The target is the molybdopterin synthase catalytic subunit from Actinomycetes.

Target sequence: MSADIVTGITDEPLDASALISSARRDTCGAVASFIGVVRNHDGGESVDAIEYSCHPSSQQILRDIVSEMRDRPGVHRIVAWHRVGHLGIGEDAMVVAVAAEHRAQAFRAVEAIVEDVKAKLPIWKKQELTDGSHNWSGL

Starting minibinder sequence: MTKKELIKKIRKDFEKKMDSSKESAMAMLDAEYKKSGGKYDEETKKYYQKVMKQAQDILKDLFKKKQALIKEIKKQ

Backbone model:
């Protein structure tokens, strides 16, 4: 049985509560989630904001990452979104939610998706530092 | 040059290097995207993953070198 999947890259604010709730299924005893949140620091430096930008292929790559999880036993639904544009401290950059029959299946799928996104998704972050300088990094 | 001025110069120098590295990676992805007609087949996927890994490694190395140099200057 293949999981139902919804993915997207958007420049609009993410509603983490709504996205996580939308993953629920009557057949699933577990929903696990990850929220990637903009912190006020990274690598010992104070961060004011992050500008996320993406390559046009990011939509397809995110869908492919999530699609590799479709046939995992007990996984019924996957929701994965990444936001791009200018984000302030405390704003959500990424939301992943997995509904599965049991908690171990949900946790493992969330972890795998998040690790693959960080490794493969061509989204760049420009960390705007408090001293007026910036850093570039991938996810 | 004061320590503060030197650190600021170092941050700006590394900022330029990081900008250049990110732009080079984006140009490589764009060129492959245009060549493939926007298709994301297995060959294009492998190339993208190679470019992304190389770019991430370069940016991590630049960040480490910057932080090490700043730390050394602050010790003096």
């Amino acid at each position: 049985m293949s999981a139902d999947i919804v993915t997207g890259i958007t420049d609009e604010p993410l509603d983490a509560s709504a996205l996580i709730s939308s993953a629920r299924r009557d057949t699933c005893g577990a929903v696990a989630s990850f929220i990637g949140v903009v912190r006020n620091h990274d690598g010992g430096e104070s961060v004011d904001a992050i500008e996320y930008s993406c390559h046009p292929s990011s939509q397809q790559i995110l869908r492919d990452i999530v699609s590799e999880m479709r046939d995992r036993p007990g996984v019924h639904r996957i929701v994965a979104w990444h936001r791009v544009g200018h984000l302030g401290i405390g704003e959500d950059a990424m939301v992943v939610a997995v509904a599965a029959e049991h908690r171990a299946q949900a946790f493992r799928a969330v972890e795998a998706i998040v690790e693959d996104v960080k490794a493969k998704l061509p989204i760049w972050k420009k960390q705007e530092l408090t001293d007026g300088s910036h850093n570039w990094s991938g996810l | 040059m004061t320590k503060k001025e030197l650190i600021k110069k170092i941050r700006k120098d590394f900022e330029k290097k990081m900008d250049s590295s990110k732009e080079s990676a984006m140009a490589m992805l764009d060129a492959e995207y245009k060549k493939s007609g926007g298709k994301y087949d297995e060959e294009t996927k492998k190339y993208y993953q190679k470019v992304m890994k190389q770019a991430q490694d370069i940016l991590k190395d630049l960040f480490k070198k910057k932080q090490a140099l700043i730390k050394e200057i602050k010790k003096q």

All structures and binding changes here are computed predictions, not laboratory measurements.

## Variant 1

Change to the binder: p.Met18Asn and p.Asp30Tyr in helix 1, p.Leu59Gln in helix 2. Predicted verdict: strongly destabilizing for binding. Originally, Met18 and Leu59 both rest against target Trp136, and Asp30 hydrogen-bonds to target His55. The variant cannot be placed reliably on the target. Putting polar amides where hydrophobic side chains covered a tryptophan is a plausible cause, though no substitution is tested alone. The starting design remains the baseline.

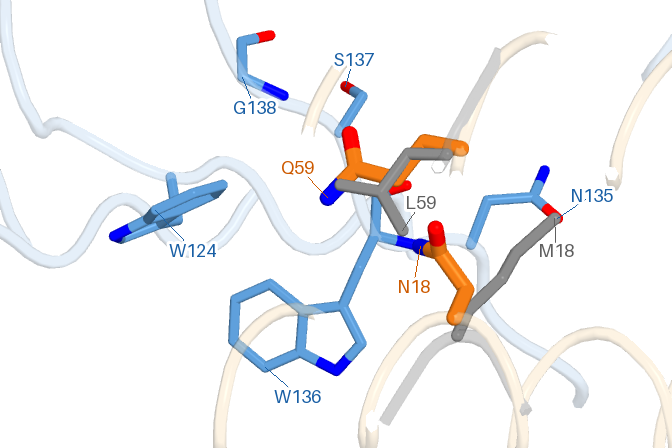
Substitutions p.Leu59Gln and p.Met18Asn, overlaid on the earlier pose near target Trp124, Asn135, Trp136 and Ser137, with old side chains gray, new ones orange and target residues blue. In every panel, a dashed line is a polar contact in that particular model; only those that persist from model to model count as bonds in the text.

## Variant 2

The likely effect of p.Leu29Phe, p.Asp30Glu and p.Gln67Glu is much weaker predicted binding. In the baseline, binder Leu29 and Asp30 meet target His55, while binder Gln67 hydrogen-bonds to the target's Gly43 backbone and lies against its Glu45. No dependable binding mode emerges, so crowding at the histidine and repulsion between glutamates are only possibilities. The baseline stays.

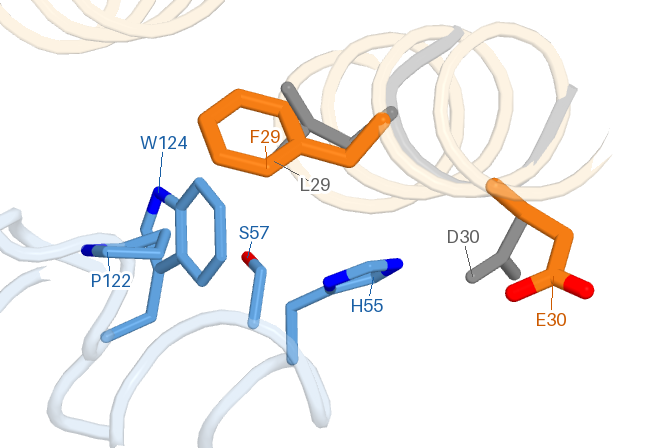
Substitutions p.Leu29Phe and p.Asp30Glu with target His55, Ser57, Pro122 and Trp124.

## Variant 3

The predicted effect of p.Asp19Pro and p.Phe63Met on binding is severely detrimental. Baseline Asp19 hydrogen-bonds to target His134 and Trp136, and Phe63 covers target Gly43. The variant's placement is too uncertain to give contacts. Proline cannot supply those hydrogen bonds and may distort helix 1, making it the likelier culprit. Neither substitution is kept.

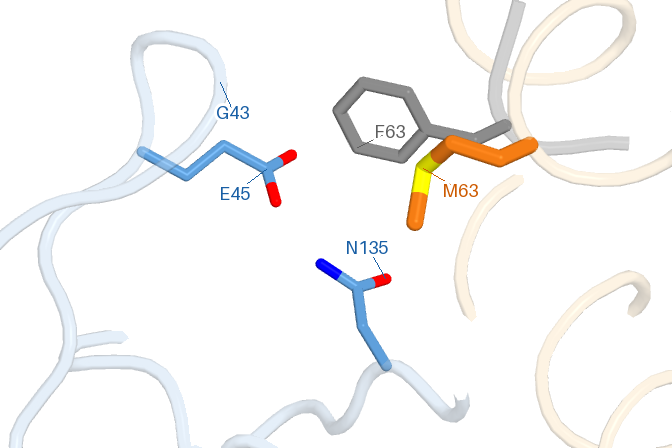
Substitution p.Phe63Met with target Gly43, Glu45 and Asn135.

## Variant 4

With p.Gln49Ile in helix 2, predicted binding goes down. Isoleucine leans on target Lys120 just as glutamine does, and binder Lys45 gains a salt bridge to target Asp64, so the contacts do not explain the loss. A polar side chain may simply be a better neighbor for the target's charged lysine. Gln49 stays.

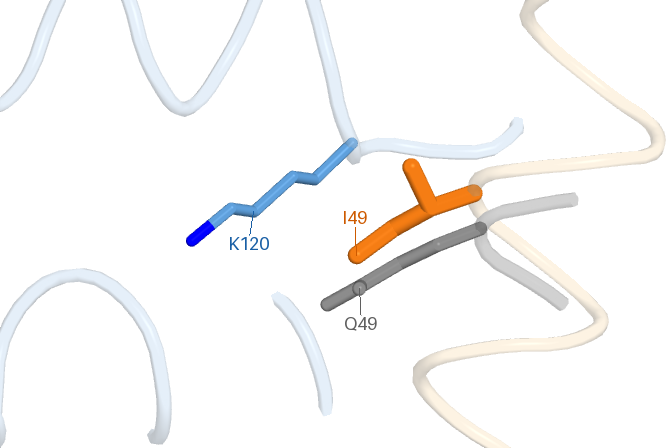
Substitution p.Gln49Ile beside target Lys120.

## Variant 5

The variant with p.Glu15Ser and p.Met26Phe, both in helix 1, is predicted to perform better than the baseline. Ser15 keeps the hydrogen bond to the backbone of target His134 but loses the one to its side chain. Phe26 takes over methionine's contacts with target His55 and Trp124, where a rigid ring may fit the aromatic surroundings better.

Target Trp124 now touches binder Leu29 in place of Ala55 and Leu59, and binder Lys45 pairs with target Asp64. The credit cannot be divided, and both substitutions enter the baseline.

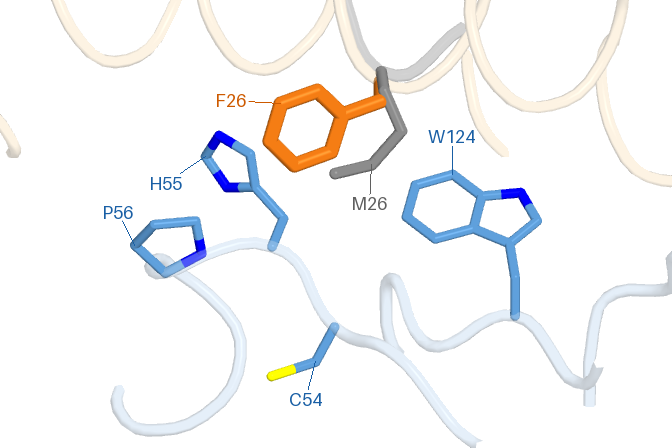
Substitution p.Met26Phe with target Cys54, His55, Pro56 and Trp124.

## Variant 6

Change: p.Gln49Glu and p.Lys66Leu, both in helix 2. Predicted verdict: strongly destabilizing for binding. Baseline Gln49 touches target Lys120, while Lys66 forms a salt bridge with target Glu45 and a hydrogen bond with target Asn135. Leucine can form neither, which may explain the loss, but there is no trustworthy arrangement of the complex to inspect. Both are dropped.

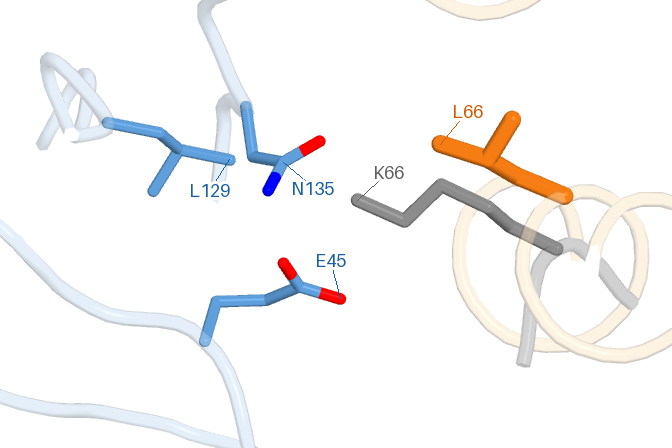
Substitution p.Lys66Leu with target Glu45, Leu129 and Asn135.

## Variant 7

The expected effect of p.Phe63Lys is stronger binding. This helix 2 position trades packing against target Gly43 and Asn135 for a salt bridge with target Asp42, and binder Lys45 gains one with target Glu68. With Asp42 and Glu45 nearby, this acidic edge of the target probably suits a flexible, positive side chain better than a nonpolar ring. Lys63 joins the baseline.

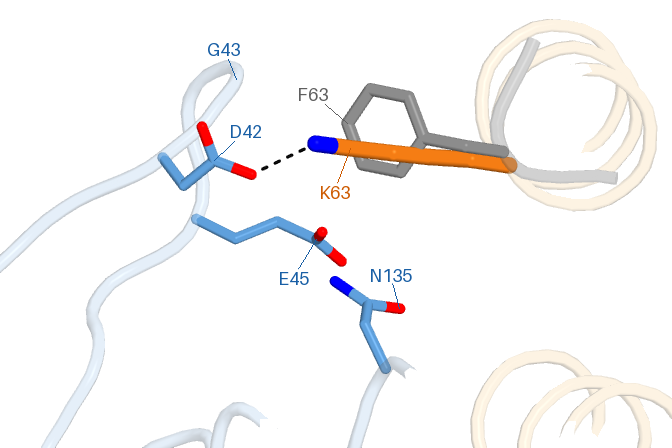
Substitution p.Phe63Lys with target Asp42, Gly43, Glu45 and Asn135.

## Variant 8

The computed effect of p.Tyr33Trp and p.Gln67Lys on binding is favorable. In helix 1, Trp33 keeps tyrosine's contacts with target His55 and Ser57 and reaches Gln60 instead of Pro56. Target Gln60 also gains a hydrogen bond to the binder's Gly38 backbone and loses contact with binder Tyr40.

Lys67 preserves the bond to the backbone of target Gly43, while binder Arg11 leaves target Glu45 and settles against target Asp131. The broader ring, the added positive charge near the acidic edge, or both may help. Both are carried forward.

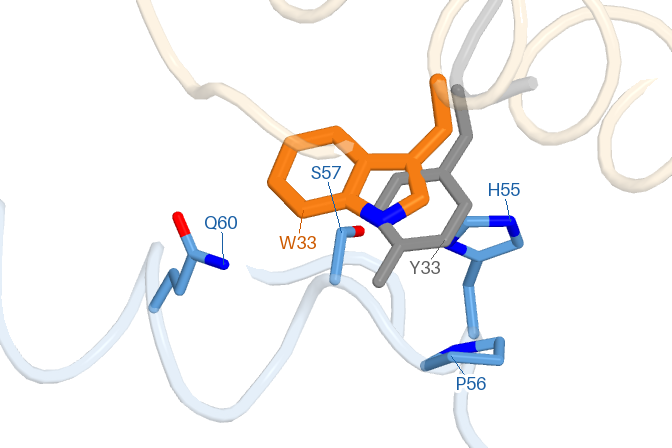
Substitution p.Tyr33Trp with target His55, Pro56, Ser57 and Gln60.

## Variant 9

With p.Lys22Val and p.Met52Ile, predicted binding stays about level. Val22 holds the same target residues as lysine, Trp124 and Trp136, suggesting that this helix 1 site needs hydrocarbon more than charge. Ile52 keeps target Pro122 and Trp124 and adds Lys120. Binder Ala25 and Phe26 gain packing, but Asp30 loses some and Lys63 loses its salt bridge, so the changes may cancel. The baseline is unchanged.

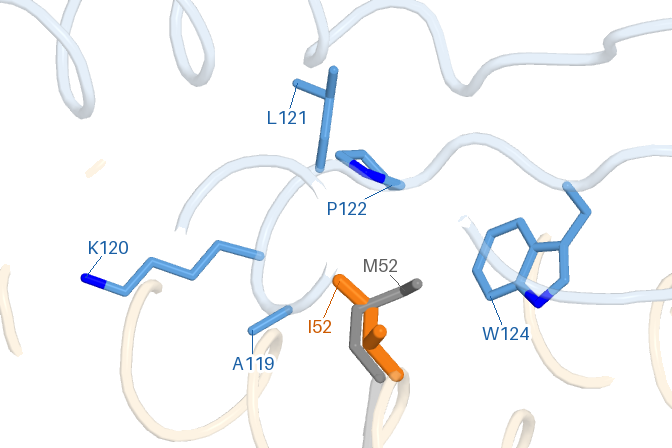
Substitution p.Met52Ile with target Lys120, Leu121, Pro122 and Trp124.

## Variant 10

The variant with p.Asp30Ser and p.Tyr48Val is predicted to perform far worse than the baseline. Ser30 still hydrogen-bonds to target His55, though without aspartate's packing. In helix 2, Tyr48 lies against target Ser57 and Ile61, whereas Val48 only grazes target Ile61 and Lys120. Valine's short reach and weaker helix preference may be the larger problem, although the pair is not separated. Neither is kept.

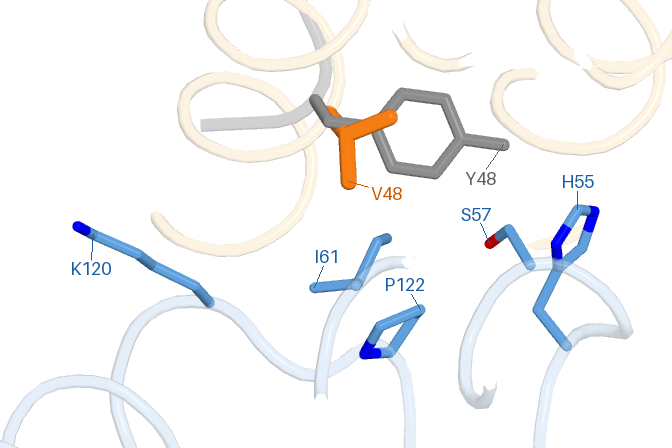
Substitution p.Tyr48Val with target His55, Ser57, Ile61, Lys120 and Pro122.

## Variant 11

Change: p.Gly38Leu and p.Tyr40Met in the connecting loop, p.Lys66Asn in helix 2. Predicted verdict: strongly destabilizing for binding. In the baseline, the Gly38 backbone bonds to target Gln60, Tyr40 rests on target Ile61 and Asp64, and Lys66 links target Glu45 and Asn135. The variant finds no convincing position on the target. Losing glycine may strain the loop, and the salt bridge from position 66 is again impossible. The baseline stands.

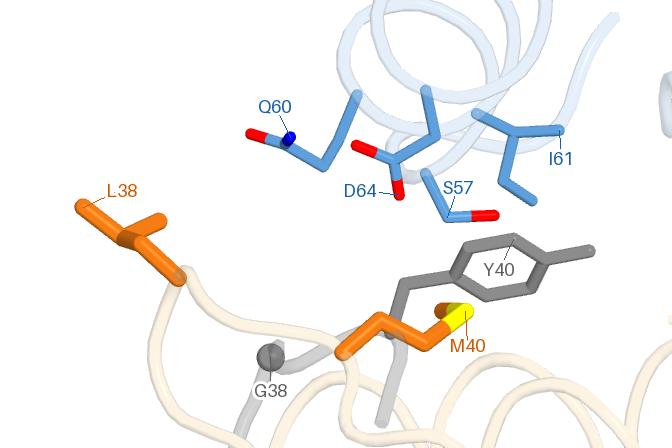
Substitutions p.Tyr40Met and p.Gly38Leu with target Ser57, Gln60, Ile61 and Asp64.

## Variant 12

The likely effect of p.Lys22Val, p.Leu29Ile and p.Gln56Asn is stronger predicted binding. Val22 retains contact with target Trp124 and Trp136. Where Leu29 touches only target Trp124, Ile29 also reaches target His55 and Pro122. In helix 2, the shorter Asn56 hydrogen-bonds to target Trp124 in place of the Lys118 backbone.

Binder Ala25 gains packing against target Trp124, and binder Phe26 against target Ser53 and Cys54, as in the earlier variant containing Val22. A closer fit around Trp124 seems to outweigh contacts lost at target Gln60 and Asp64. All three enter the baseline, with the credit unresolved among them.

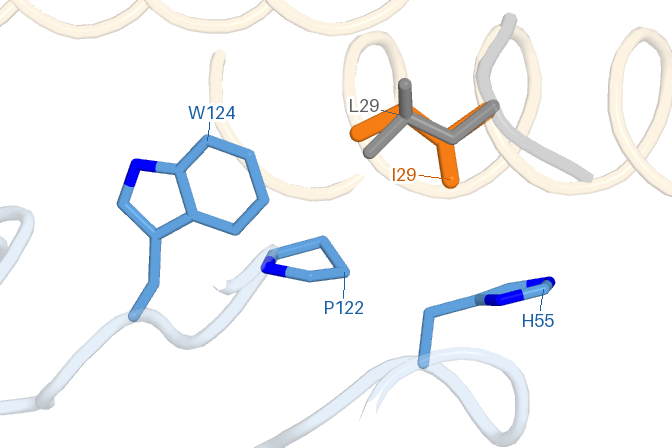
Substitution p.Leu29Ile with target His55, Pro122 and Trp124.

## Variant 13

The predicted effect of p.Asp19Glu, p.Tyr40Asn and p.Lys63Gln on binding is detrimental. Glu19 touches target Trp136 but lacks aspartate's hydrogen bonds to it and to His134, perhaps because it is too long. Asn40 merely brushes target Ile61, which tyrosine covers. Lys63, which in this baseline contacts target Asn135 and bonds to the Trp136 backbone and Ser137, gives way to a glutamine bonding to target Glu45 and Asn135. Any of these could contribute, and none is kept.

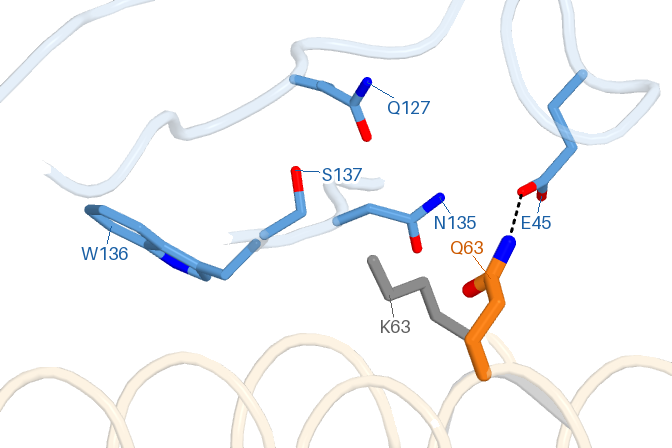
Substitution p.Lys63Gln with target Glu45, Asn135, Trp136 and Ser137.

## Variant 14

With p.Ile29Gln, predicted binding goes down. Isoleucine fits against target His55, Pro122 and Trp124, while glutamine makes only glancing contact with them. Binder Asn56 also shifts its hydrogen bond from target Trp124 to the Gly138 backbone. This single substitution suggests that the ring-lined patch prefers a compact hydrophobic group to a flexible amide. Ile29 stays.

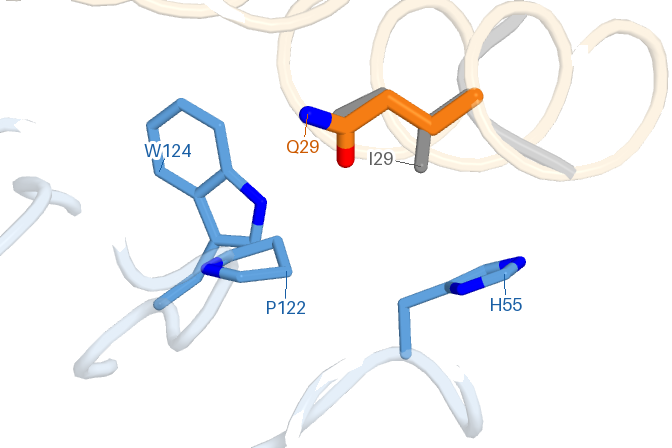
Substitution p.Ile29Gln with target His55, Pro122 and Trp124.

## Variant 15

The variant with p.Met18Val and p.Tyr40Phe is predicted to perform far worse than the baseline. Val18 still meets target Asn135 and Trp136, and Phe40 keeps target Ile61 and adds Gln60, so the local contacts do not explain so large a drop. Elsewhere, binder Ile29, Tyr48 and Lys63 lose interactions with target Pro122, Ser57 and Asn135, respectively. A branched residue in the helix or the missing hydroxyl may shift the whole fit. Both substitutions are dropped.

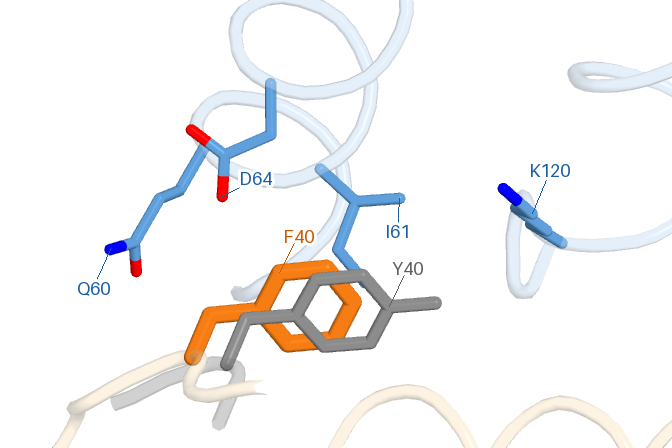
Substitution p.Tyr40Phe with target Gln60, Ile61, Asp64 and Lys120.

## Variant 16

Change: p.Asp30His. Predicted verdict: neutral for binding. Histidine reproduces aspartate's hydrogen bond and packing with target His55, while binder Ala55 loses touch with target Trp124. A negative charge therefore seems unnecessary here. The baseline keeps Asp30.

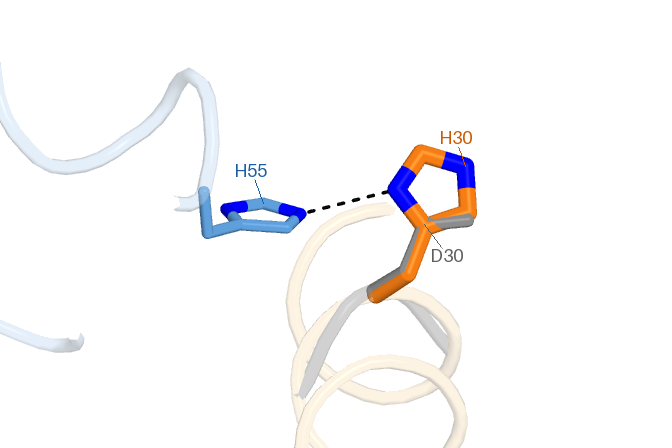
Substitution p.Asp30His beside target His55.

## Variant 17

The likely effect of p.Phe26Tyr is that predicted binding gets neither stronger nor weaker. Tyrosine keeps the ring's packing against target Ser53, Cys54, His55 and Trp124, and adds hydrogen bonds to the Ser53 side chain and the backbones of Ser53, Cys54 and Trp124. These may only repay the cost of removing the hydroxyl from water. Phe26 stays.

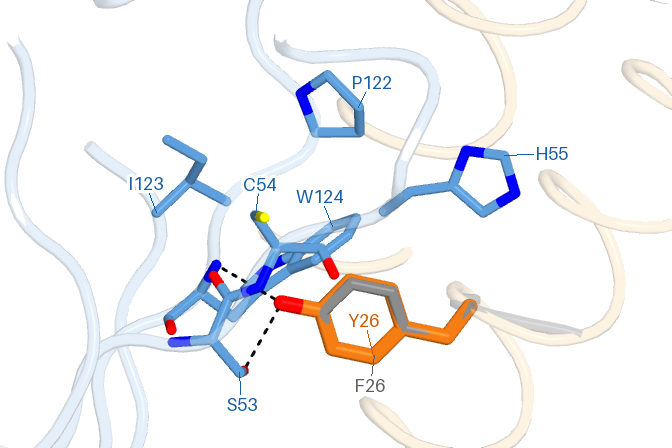
Substitution p.Phe26Tyr with target Ser53, Cys54, His55 and Trp124.

## The resulting design

The best design is variant 12, which is predicted to bind far better than the start. It carries p.Glu15Ser, p.Lys22Val, p.Met26Phe, p.Leu29Ile, p.Tyr33Trp, p.Gln56Asn, p.Phe63Lys and p.Gln67Lys.

Final sequence: MTKKELIKKIRKDFSKKMDSSVESAFAMIDAEWKKSGGKYDEETKKYYQKVMKQANDILKDLKKKKKALIKEIKKQ

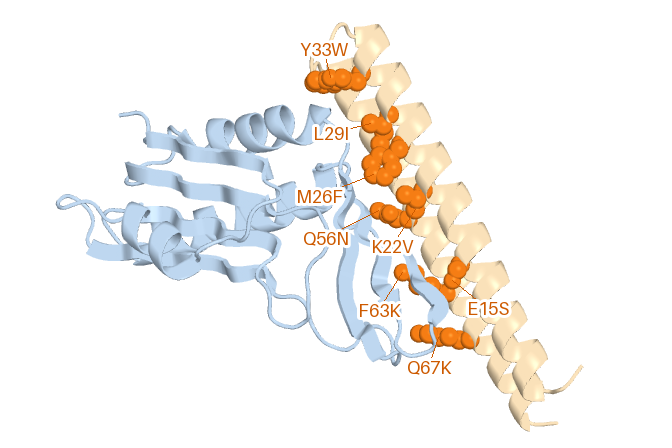
The whole final complex, with the target pale blue, the binder pale orange and side chains that differ from the start as orange spheres.

## What the target wants

The predictions favor a hydrophobic center over target His55, Pro122, Trp124 and Trp136, supplied by binder Met18, Val22, Phe26, Ile29, Met52 and Leu59. Position 29 does better with isoleucine than glutamine, and position 26 accepts phenylalanine or tyrosine. Beside this center, the favored design sets large aromatics, Trp33, Tyr40 and Tyr48, against the target helix bearing Ser57, Gln60 and Ile61.

Short polar side chains at binder positions 15, 19, 30 and 56 provide hydrogen bonds to the target's histidines and tryptophans, with histidine also tolerated at 30. Near the target's acidic Asp42 and Glu45, the predictions favor lysines at binder positions 63, 66 and 67, although only 63 is tested alone.

The predictions argue directly against isoleucine at binder position 49 and glutamine at 29. Less certainly, because the evidence comes from combined substitutions, they discourage proline in helix 1, a small residue at 48, and replacing Met18, Asp19, Tyr40 or Lys66. Extra hydrogen bonds or salt bridges do not by themselves ensure better predicted binding.